Biochemist: A phenylalanine on one helix of our target, a STAS/SEC14 domain-containing protein from Pontibacter, sits against the starting nanobody.

The target sequence is: MEGDVFVTIKSHQTYIEAKWSGHITSCDIITASRVYLSLMQTHDCPDKLLNDKTDVTGDWSDANDWMEFEWLPQAVFAGLRFMAHVYSSNMFSRLSARDLYLRVTPRLQMQNFNNREEGLHWLLTCLPSEQEEEVR

The nanobody begins as: EVQLVESGGGLVQPGGSLTLSCAASGFIFRLASMAWYRQAPGKKRELVAFILDDGTIFYMDSVKGRFTISRDNAKNSVYLQMNSLRAEDTAVYYCAAKDRLLPRLSWGQGTLVTVSS

Predicted starting complex, target first:
């Protein structure tokens, strides 16, 4: 079954890493995103997510309405602020990611990258913007 | 110890109005983001609205234009003004809090809102 193991989630000290693989449907995106949201709501999770879809195929763009209107507000309230998305070479998966970027920015600071190293570097240099507005 | 105490729930007719309040203690209120969630019988708890510590406000589409969230940092309180109530608004409403010093969302015990003829 293509959906048996389609994402692994790994907790690092300053970010969460989600590594996706295989043929991903919109239902798979929603299912995994619900689990990650639950983790953010019940555990001390970093405000940074590395979302690695390098090895993914499929058009998951039908999940983007749910991501924008149901998931994103709850994730932002739970503390998520930054997401580095690493593109697949698959055209449909890339278009799904670009559509997501347009929907979530600027409420979530998201960027798309062609490789994991660049995405992680960007992610690790991000600073909480809401805290800096009060420093002055 | 974090405490969130909701009040203001009750029975109201469709089209009616109700104001929910949440009194908070045990953390620095002005630095916290506050939200209202609700849970209807047999359904998952869902976000209704939030107000972040920087004043940013968000409403779910199902309540936009009918509900207003506000906060009073001097009284350590957050409010939900609910207008044009509908039967589908029937739920237990929960106050929630989050900041960088709280390791998880903190929850109140809830207040029941019933919208019925």
């Amino acid at each position: 079954m293509e959906g048996d193991v389609f994402v692994t989630i790994k907790s690092h000290q300053t970010y969460i890493e989600a590594k996706w693989s295989g043929h991903i449907t919109s239902c798979d995106i929603i299912t995994a995103s619900r689990v990650y949201l639950s983790l953010m709501q019940t555990h001390d999770c970093p405000d940074k997510l590395l979302n690695d879809k390098t090895d993914v195929t499929g058009d998951w763009s039908d999940a983007n309405d749910w991501m924008e209107f149901e998931w994103l507000p709850q994730a932002v309230f739970a503390g998520l602020r930054f997401m580095a998305h690493v593109y697949s070479s698959n055209m449909f998966s890339r278009l799904s990611a670009r559509d997501l970027y347009l929907r979530v920015t600027p409420r979530l600071q998201m960027q798309n990258f062609n490789n994991r190293e660049e995405g992680l570097h960007w992610l690790l240099t991000c600073l909480p913007s809401e805290q800096e507005e009060e420093v002055r | 110890e974090v405490q969130l105490v909701e009040s203001g729930g009750g029975l109201v007719q469709p089209g009616g109005s109700l104001t929910l309040s949440c009194a908070a203690s045990g953390f620095i209120f002005r630095l916290a983001s506050m939200a209202w969630y609700r849970q209807a019988p047999g359904k998952k708890r869902e976000l209704v609205a939030f107000i972040l510590d920087d004043g940013t406000i968000f409403y779910m589409d199902s309540v936009k234009g009918r509900f207003t969230i506000s906060r009073d940092n001097a009284k350590n309180s957050v409010y939900l003004q609910m207008n044009s109530l509908r039967a589908e608004d029937t739920a237990v409403y929960y106050c929630a809090a989050k900041d960088r010093l709280l390791p998880r969302l903190s929850w109140g015990q809830g207040t029941l809102v019933t919208v019925s003829s």

Structural biologist: That is target F77, numbering each chain sequentially, without an antibody scheme. All structures and binding outcomes here are computed predictions, not assay results.

Biochemist: Binder framework residue F58 rests on target P73. Assume F58I is introduced. Is binding predicted to drop?

Structural biologist: Yes, it is, and no reliable pose emerges. Proline rings often stack against aromatic faces, which isoleucine lacks.

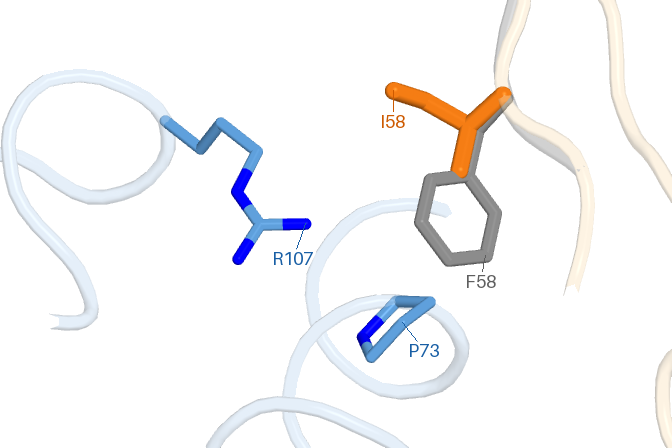
F58I overlaid on the earlier pose near target P73 and R107, with the old side chain gray, the new orange and target residues blue. Throughout, dashed lines are the polar contacts of just the one model drawn; the discussion ignores those that don't recur across predictions.

Biochemist: Binder F50 in CDR2 contacts target P73 and F77. In CDR3, A97 grazes target F77 and R104 leans on target T42. Does F50G+A97S+R104H hold on more tightly?

Structural biologist: Seemingly not; its predicted grip loosens, and its placement is uncertain. Losing the F50 ring could leave a hollow, but the mutations can't be separated.

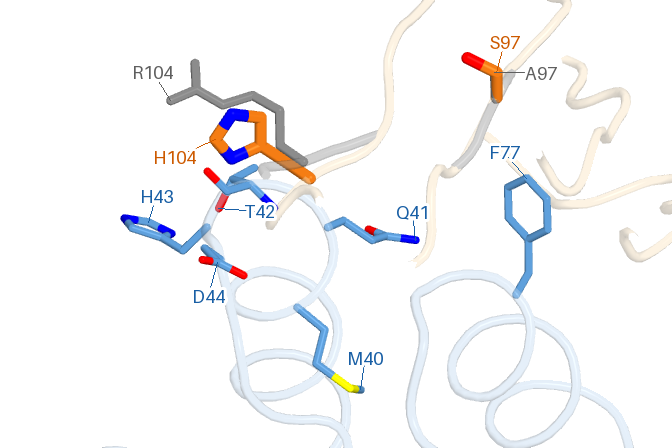
R104H and A97S overlaid on the earlier pose, with target M40 through D44 and F77.

Biochemist: Binder A35 in CDR1 touches target F77. Would binding be better or worse after A35I?

Structural biologist: Worse, the prediction says, with no dependable pose. A branched side chain may take up room that the target's ring needs.

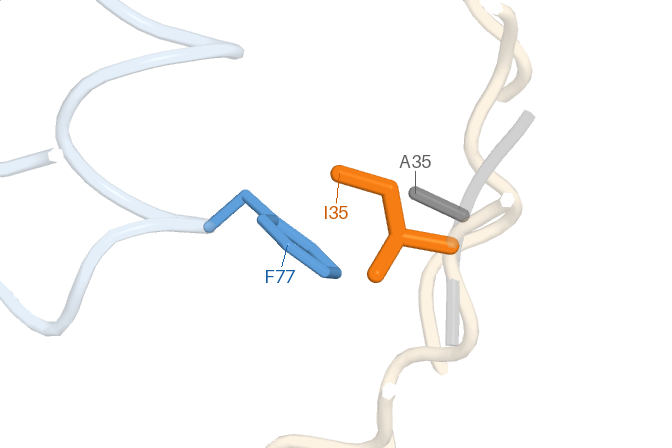
A35I beside target F77.

Biochemist: Binder R100 in CDR3 has no steady partner, whereas F50 meets target P73 and F77. Does F50E+R100S strengthen binding?

Structural biologist: No, predicted binding gets weaker, and the new contacts are unclear. Burying glutamate against nonpolar rings is probably costly, though R100S may contribute.

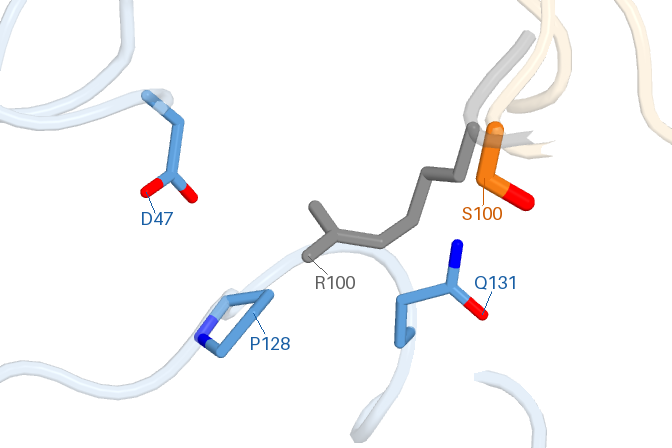
R100S overlaid on the earlier pose, with target D47, P128 and Q131.

Biochemist: Binder M34 in CDR1 brushes target F77, while its R100 lacks a stable contact and its R104 touches target T42. How should M34V+R100N+R104K rank against the incumbent, our best design so far?

Structural biologist: Below it in predicted binding, so the starting design stays. Without a trustworthy pose, I can't trace the loss to any one mutation.

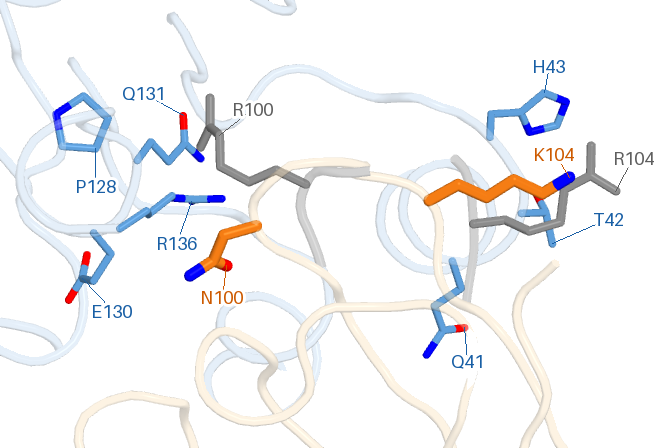
R100N and R104K, with target residues including Q41, T42, H43 and Q131.

Biochemist: Binder L105 in CDR3 nestles against target Q41, F77 and A78, with a backbone-to-backbone hydrogen bond to Q41. Given L105N, is binding predicted to drop?

Structural biologist: Yes, and the mutant has no clear pose. Asparagine could still make that backbone bond, so losing leucine's hydrophobic surface is the likelier cause.

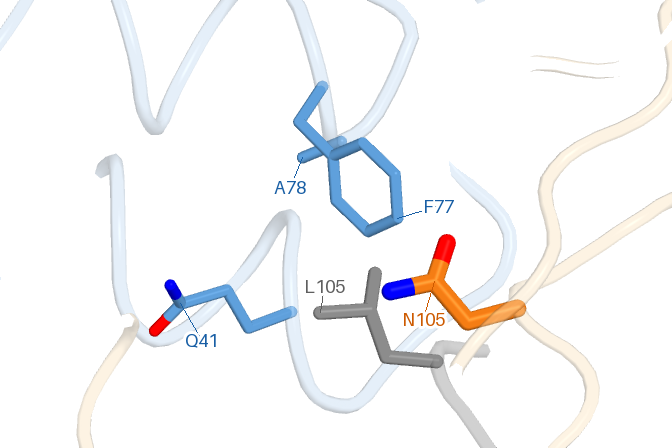
L105N with target Q41, F77 and A78.

Biochemist: Back to binder R100, with no lasting target contact. Does the R100K mutant hold on more tightly?

Structural biologist: Seemingly yes, by prediction, and it becomes the incumbent. Lysine keeps the positive charge but finds no steady partner either, so the contacts don't explain the gain.

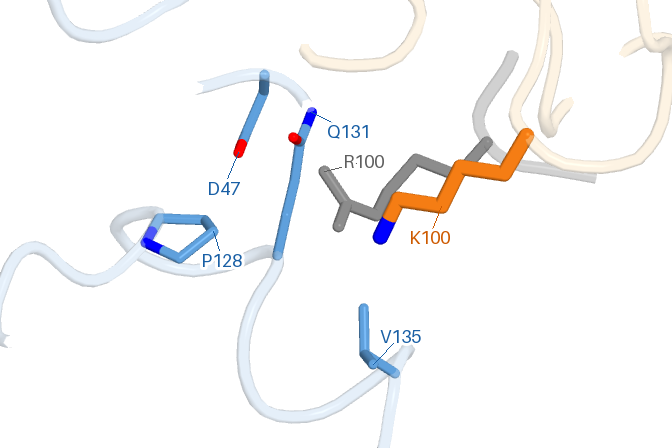
R100K with target D47, P128, Q131 and V135.

Biochemist: Binder S33 in CDR1 touches target F77, and binder L105 still engages target Q41 and F77. Would binding be better or worse after S33R+L105K?

Structural biologist: Far worse, as modelled, with no convincing pose. Both mutations put long, charged chains beside a hydrophobic ring, and either could be responsible.

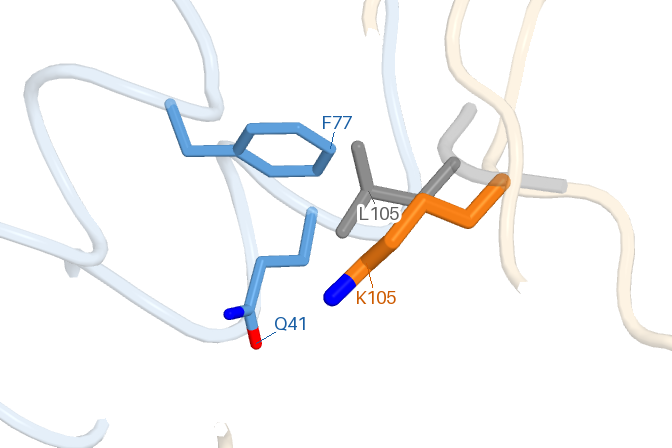
L105K with target Q41 and F77.

Biochemist: Binder A35 still lies against target F77. Does A35I strengthen binding now that the binder carries K100?

Structural biologist: No, computed binding gets much weaker, and placement is again uncertain. Crowding remains a plausible reason.

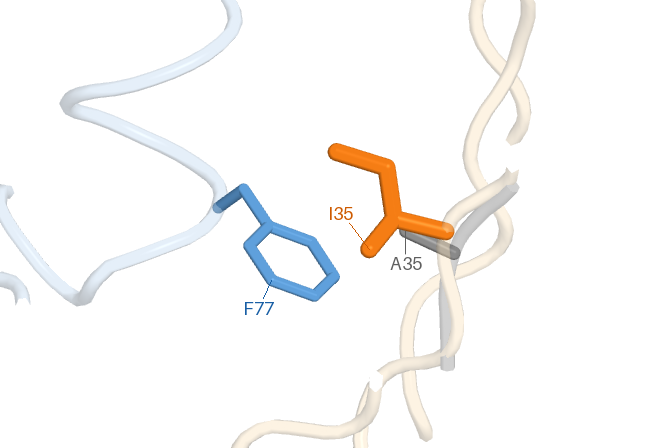
A35I next to target F77.

Biochemist: Leucine branches farther from the backbone. How should A35L, at that same contact with target F77, rank against the incumbent?

Structural biologist: Far below it in predicted binding, without a credible pose. Both replacements are hydrophobic, which suggests that size is the trouble, wherever the branch falls.

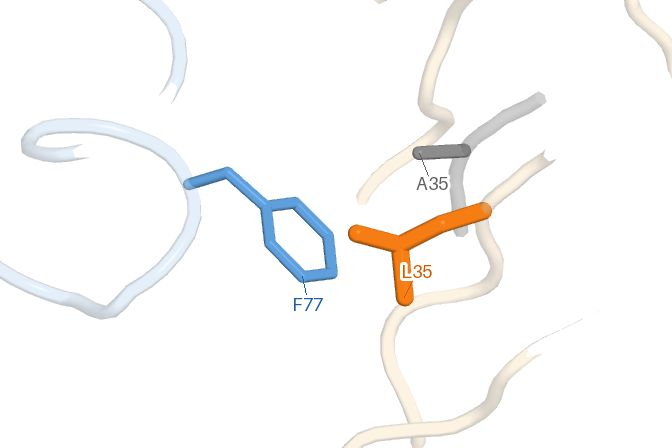
A35L beside target F77.

Biochemist: Binder K100 makes no consistent target contact. Suppose K100W is introduced. Is binding predicted to drop?

Structural biologist: Yes, sharply, and no pose is well supported. Added bulk or lost charge might disturb CDR3, but the contacts offer no explanation.

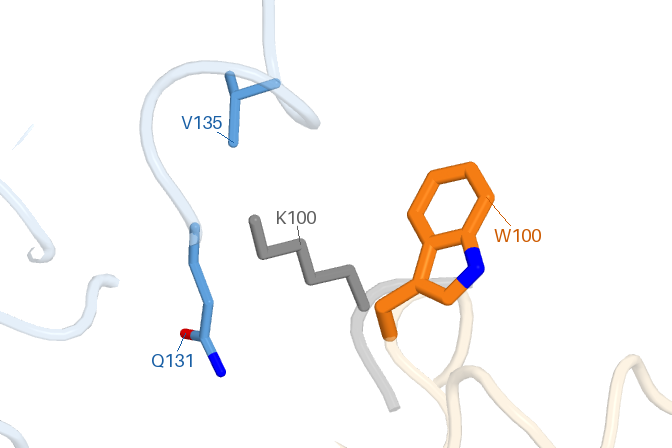
K100W overlaid on the earlier pose near target Q131 and V135.

Biochemist: In CDR3, K100 and L102 lack steady partners, while L105 meets target Q41 and F77. Does K100R+L102E+L105I hold on more tightly?

Structural biologist: Seemingly not; its modelled grip loosens greatly, leaving its contacts unresolved. It undoes the favorable lysine, adds a negative charge and reshapes a packing residue, and any of these might matter.

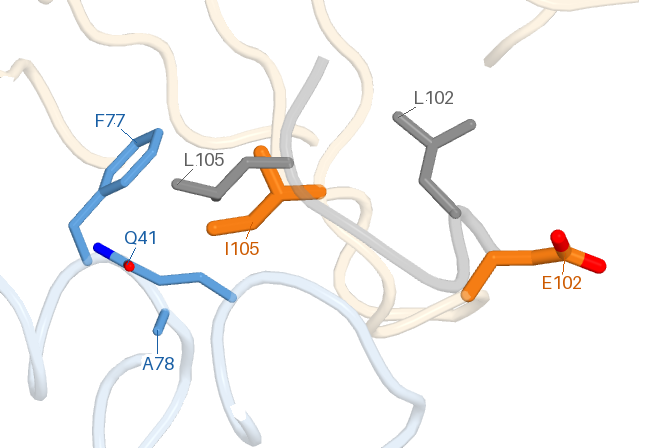
L105I and L102E with target Q41, F77 and A78.

Biochemist: Binder S33 touches target F77, D54 in CDR2 skims target Q131, and P103 in CDR3 shares a backbone hydrogen bond with target D44. Would binding be better or worse after S33N+D54G+P103G?

Structural biologist: Better, by prediction, so all three join K100 in the incumbent. Binder N33 keeps the contact with target F77 and adds a hydrogen bond to its backbone. Binder G54 grazes target E130, while G103 only brushes target M40 through D44, without proline's hydrogen bond. Asparagine's longer polar reach may help, but no mutant isolates it.

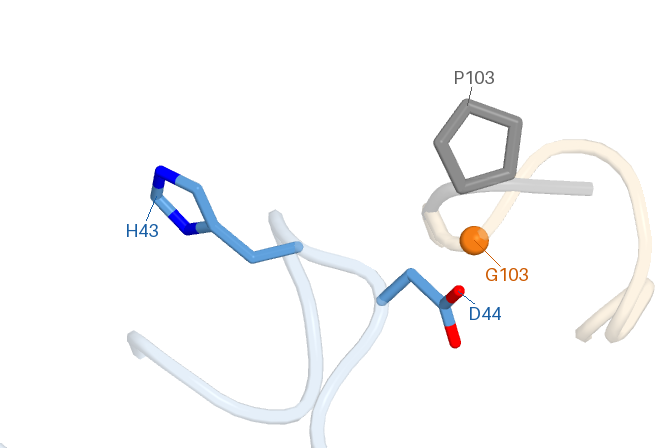
P103G with target H43 and D44.

Biochemist: So binder N33 both touches and hydrogen-bonds to target F77, and binder R104 rests on target T42. Does N33F+R104S strengthen binding?

Structural biologist: No, predicted binding gets much weaker, and the nanobody adopts a different pose. Its F33 lies against target V76 and F77 without the hydrogen bond, and its S104 has no stable partner. Either lost interaction could outweigh the added hydrophobic contact.

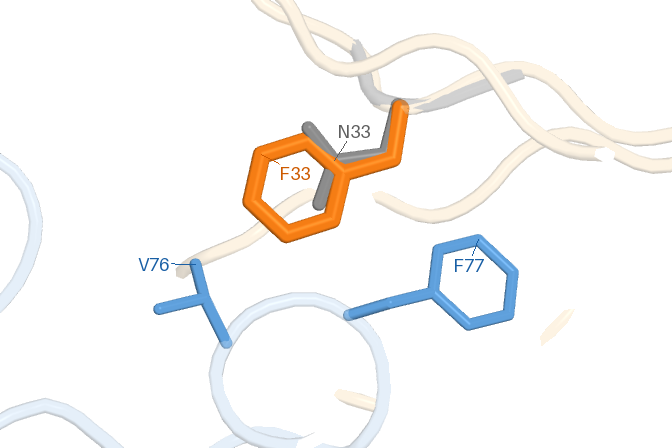
N33F near target V76 and F77, with the old binder overlaid on the new pose.

Biochemist: Binder I28 in CDR1 has no regular target contact, and binder F58 sits on target P73. How should I28T+F58W rank against the incumbent?

Structural biologist: Above it in predicted binding, so both mutations are kept. Binder T28 remains without a steady partner, and W58 stays on target P73. A broader aromatic face may cover proline better, which fits the loss with F58I, though I28T could contribute.

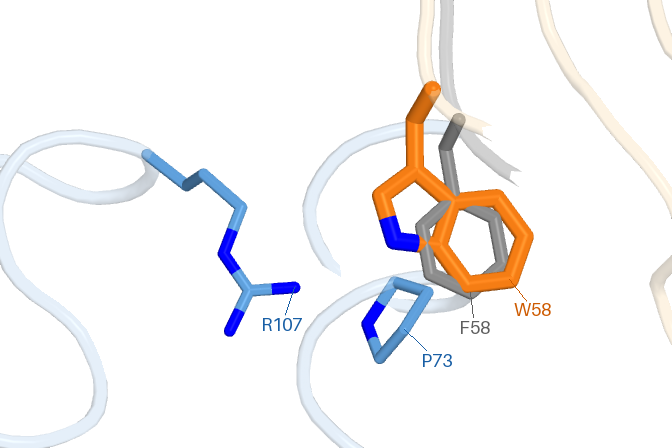
F58W with target P73 and R107.

Biochemist: Which design is best overall?

Structural biologist: The one carrying I28T+S33N+D54G+F58W+R100K+P103G. It is predicted to bind far better than the start, with moderate confidence in its interface.

Its sequence is: EVQLVESGGGLVQPGGSLTLSCAASGFTFRLANMAWYRQAPGKKRELVAFILDGGTIWYMDSVKGRFTISRDNAKNSVYLQMNSLRAEDTAVYYCAAKDKLLGRLSWGQGTLVTVSS

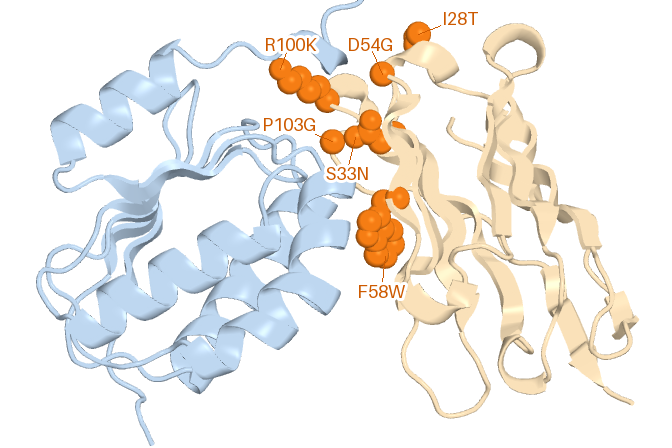
The whole final complex, target pale blue and binder pale orange, with side chains that differ from the start as orange spheres.

Biochemist: What does this target want from a binder?

Structural biologist: The predictions favor a snug pocket for target F77, lined by binder N33, A35, Y37, F50, A96 and L105. That suggests a compact hydrogen-bonding side chain at 33, a small one at 35, an aromatic at 50 and leucine at 105. Alongside, binder L47, F50 and an aromatic at 58 cover target P73, while binder Y37 hydrogen-bonds to target Q74.

In the final model, CDR3 also holds target Q41 through D44, using backbone hydrogen bonds from binder G103 and L105 and contacts from K98, K100 and R104. Binder R30 forms a salt bridge with target E133, though no mutant tests it.

Within the binder, the predictions favor lysine at 100 and disfavor tryptophan there, bulk at 35, a polar side chain at 105 and loss of the ring at 58. Combined mutations also argue, less directly, against large residues at 33 and against replacing F50 or R104.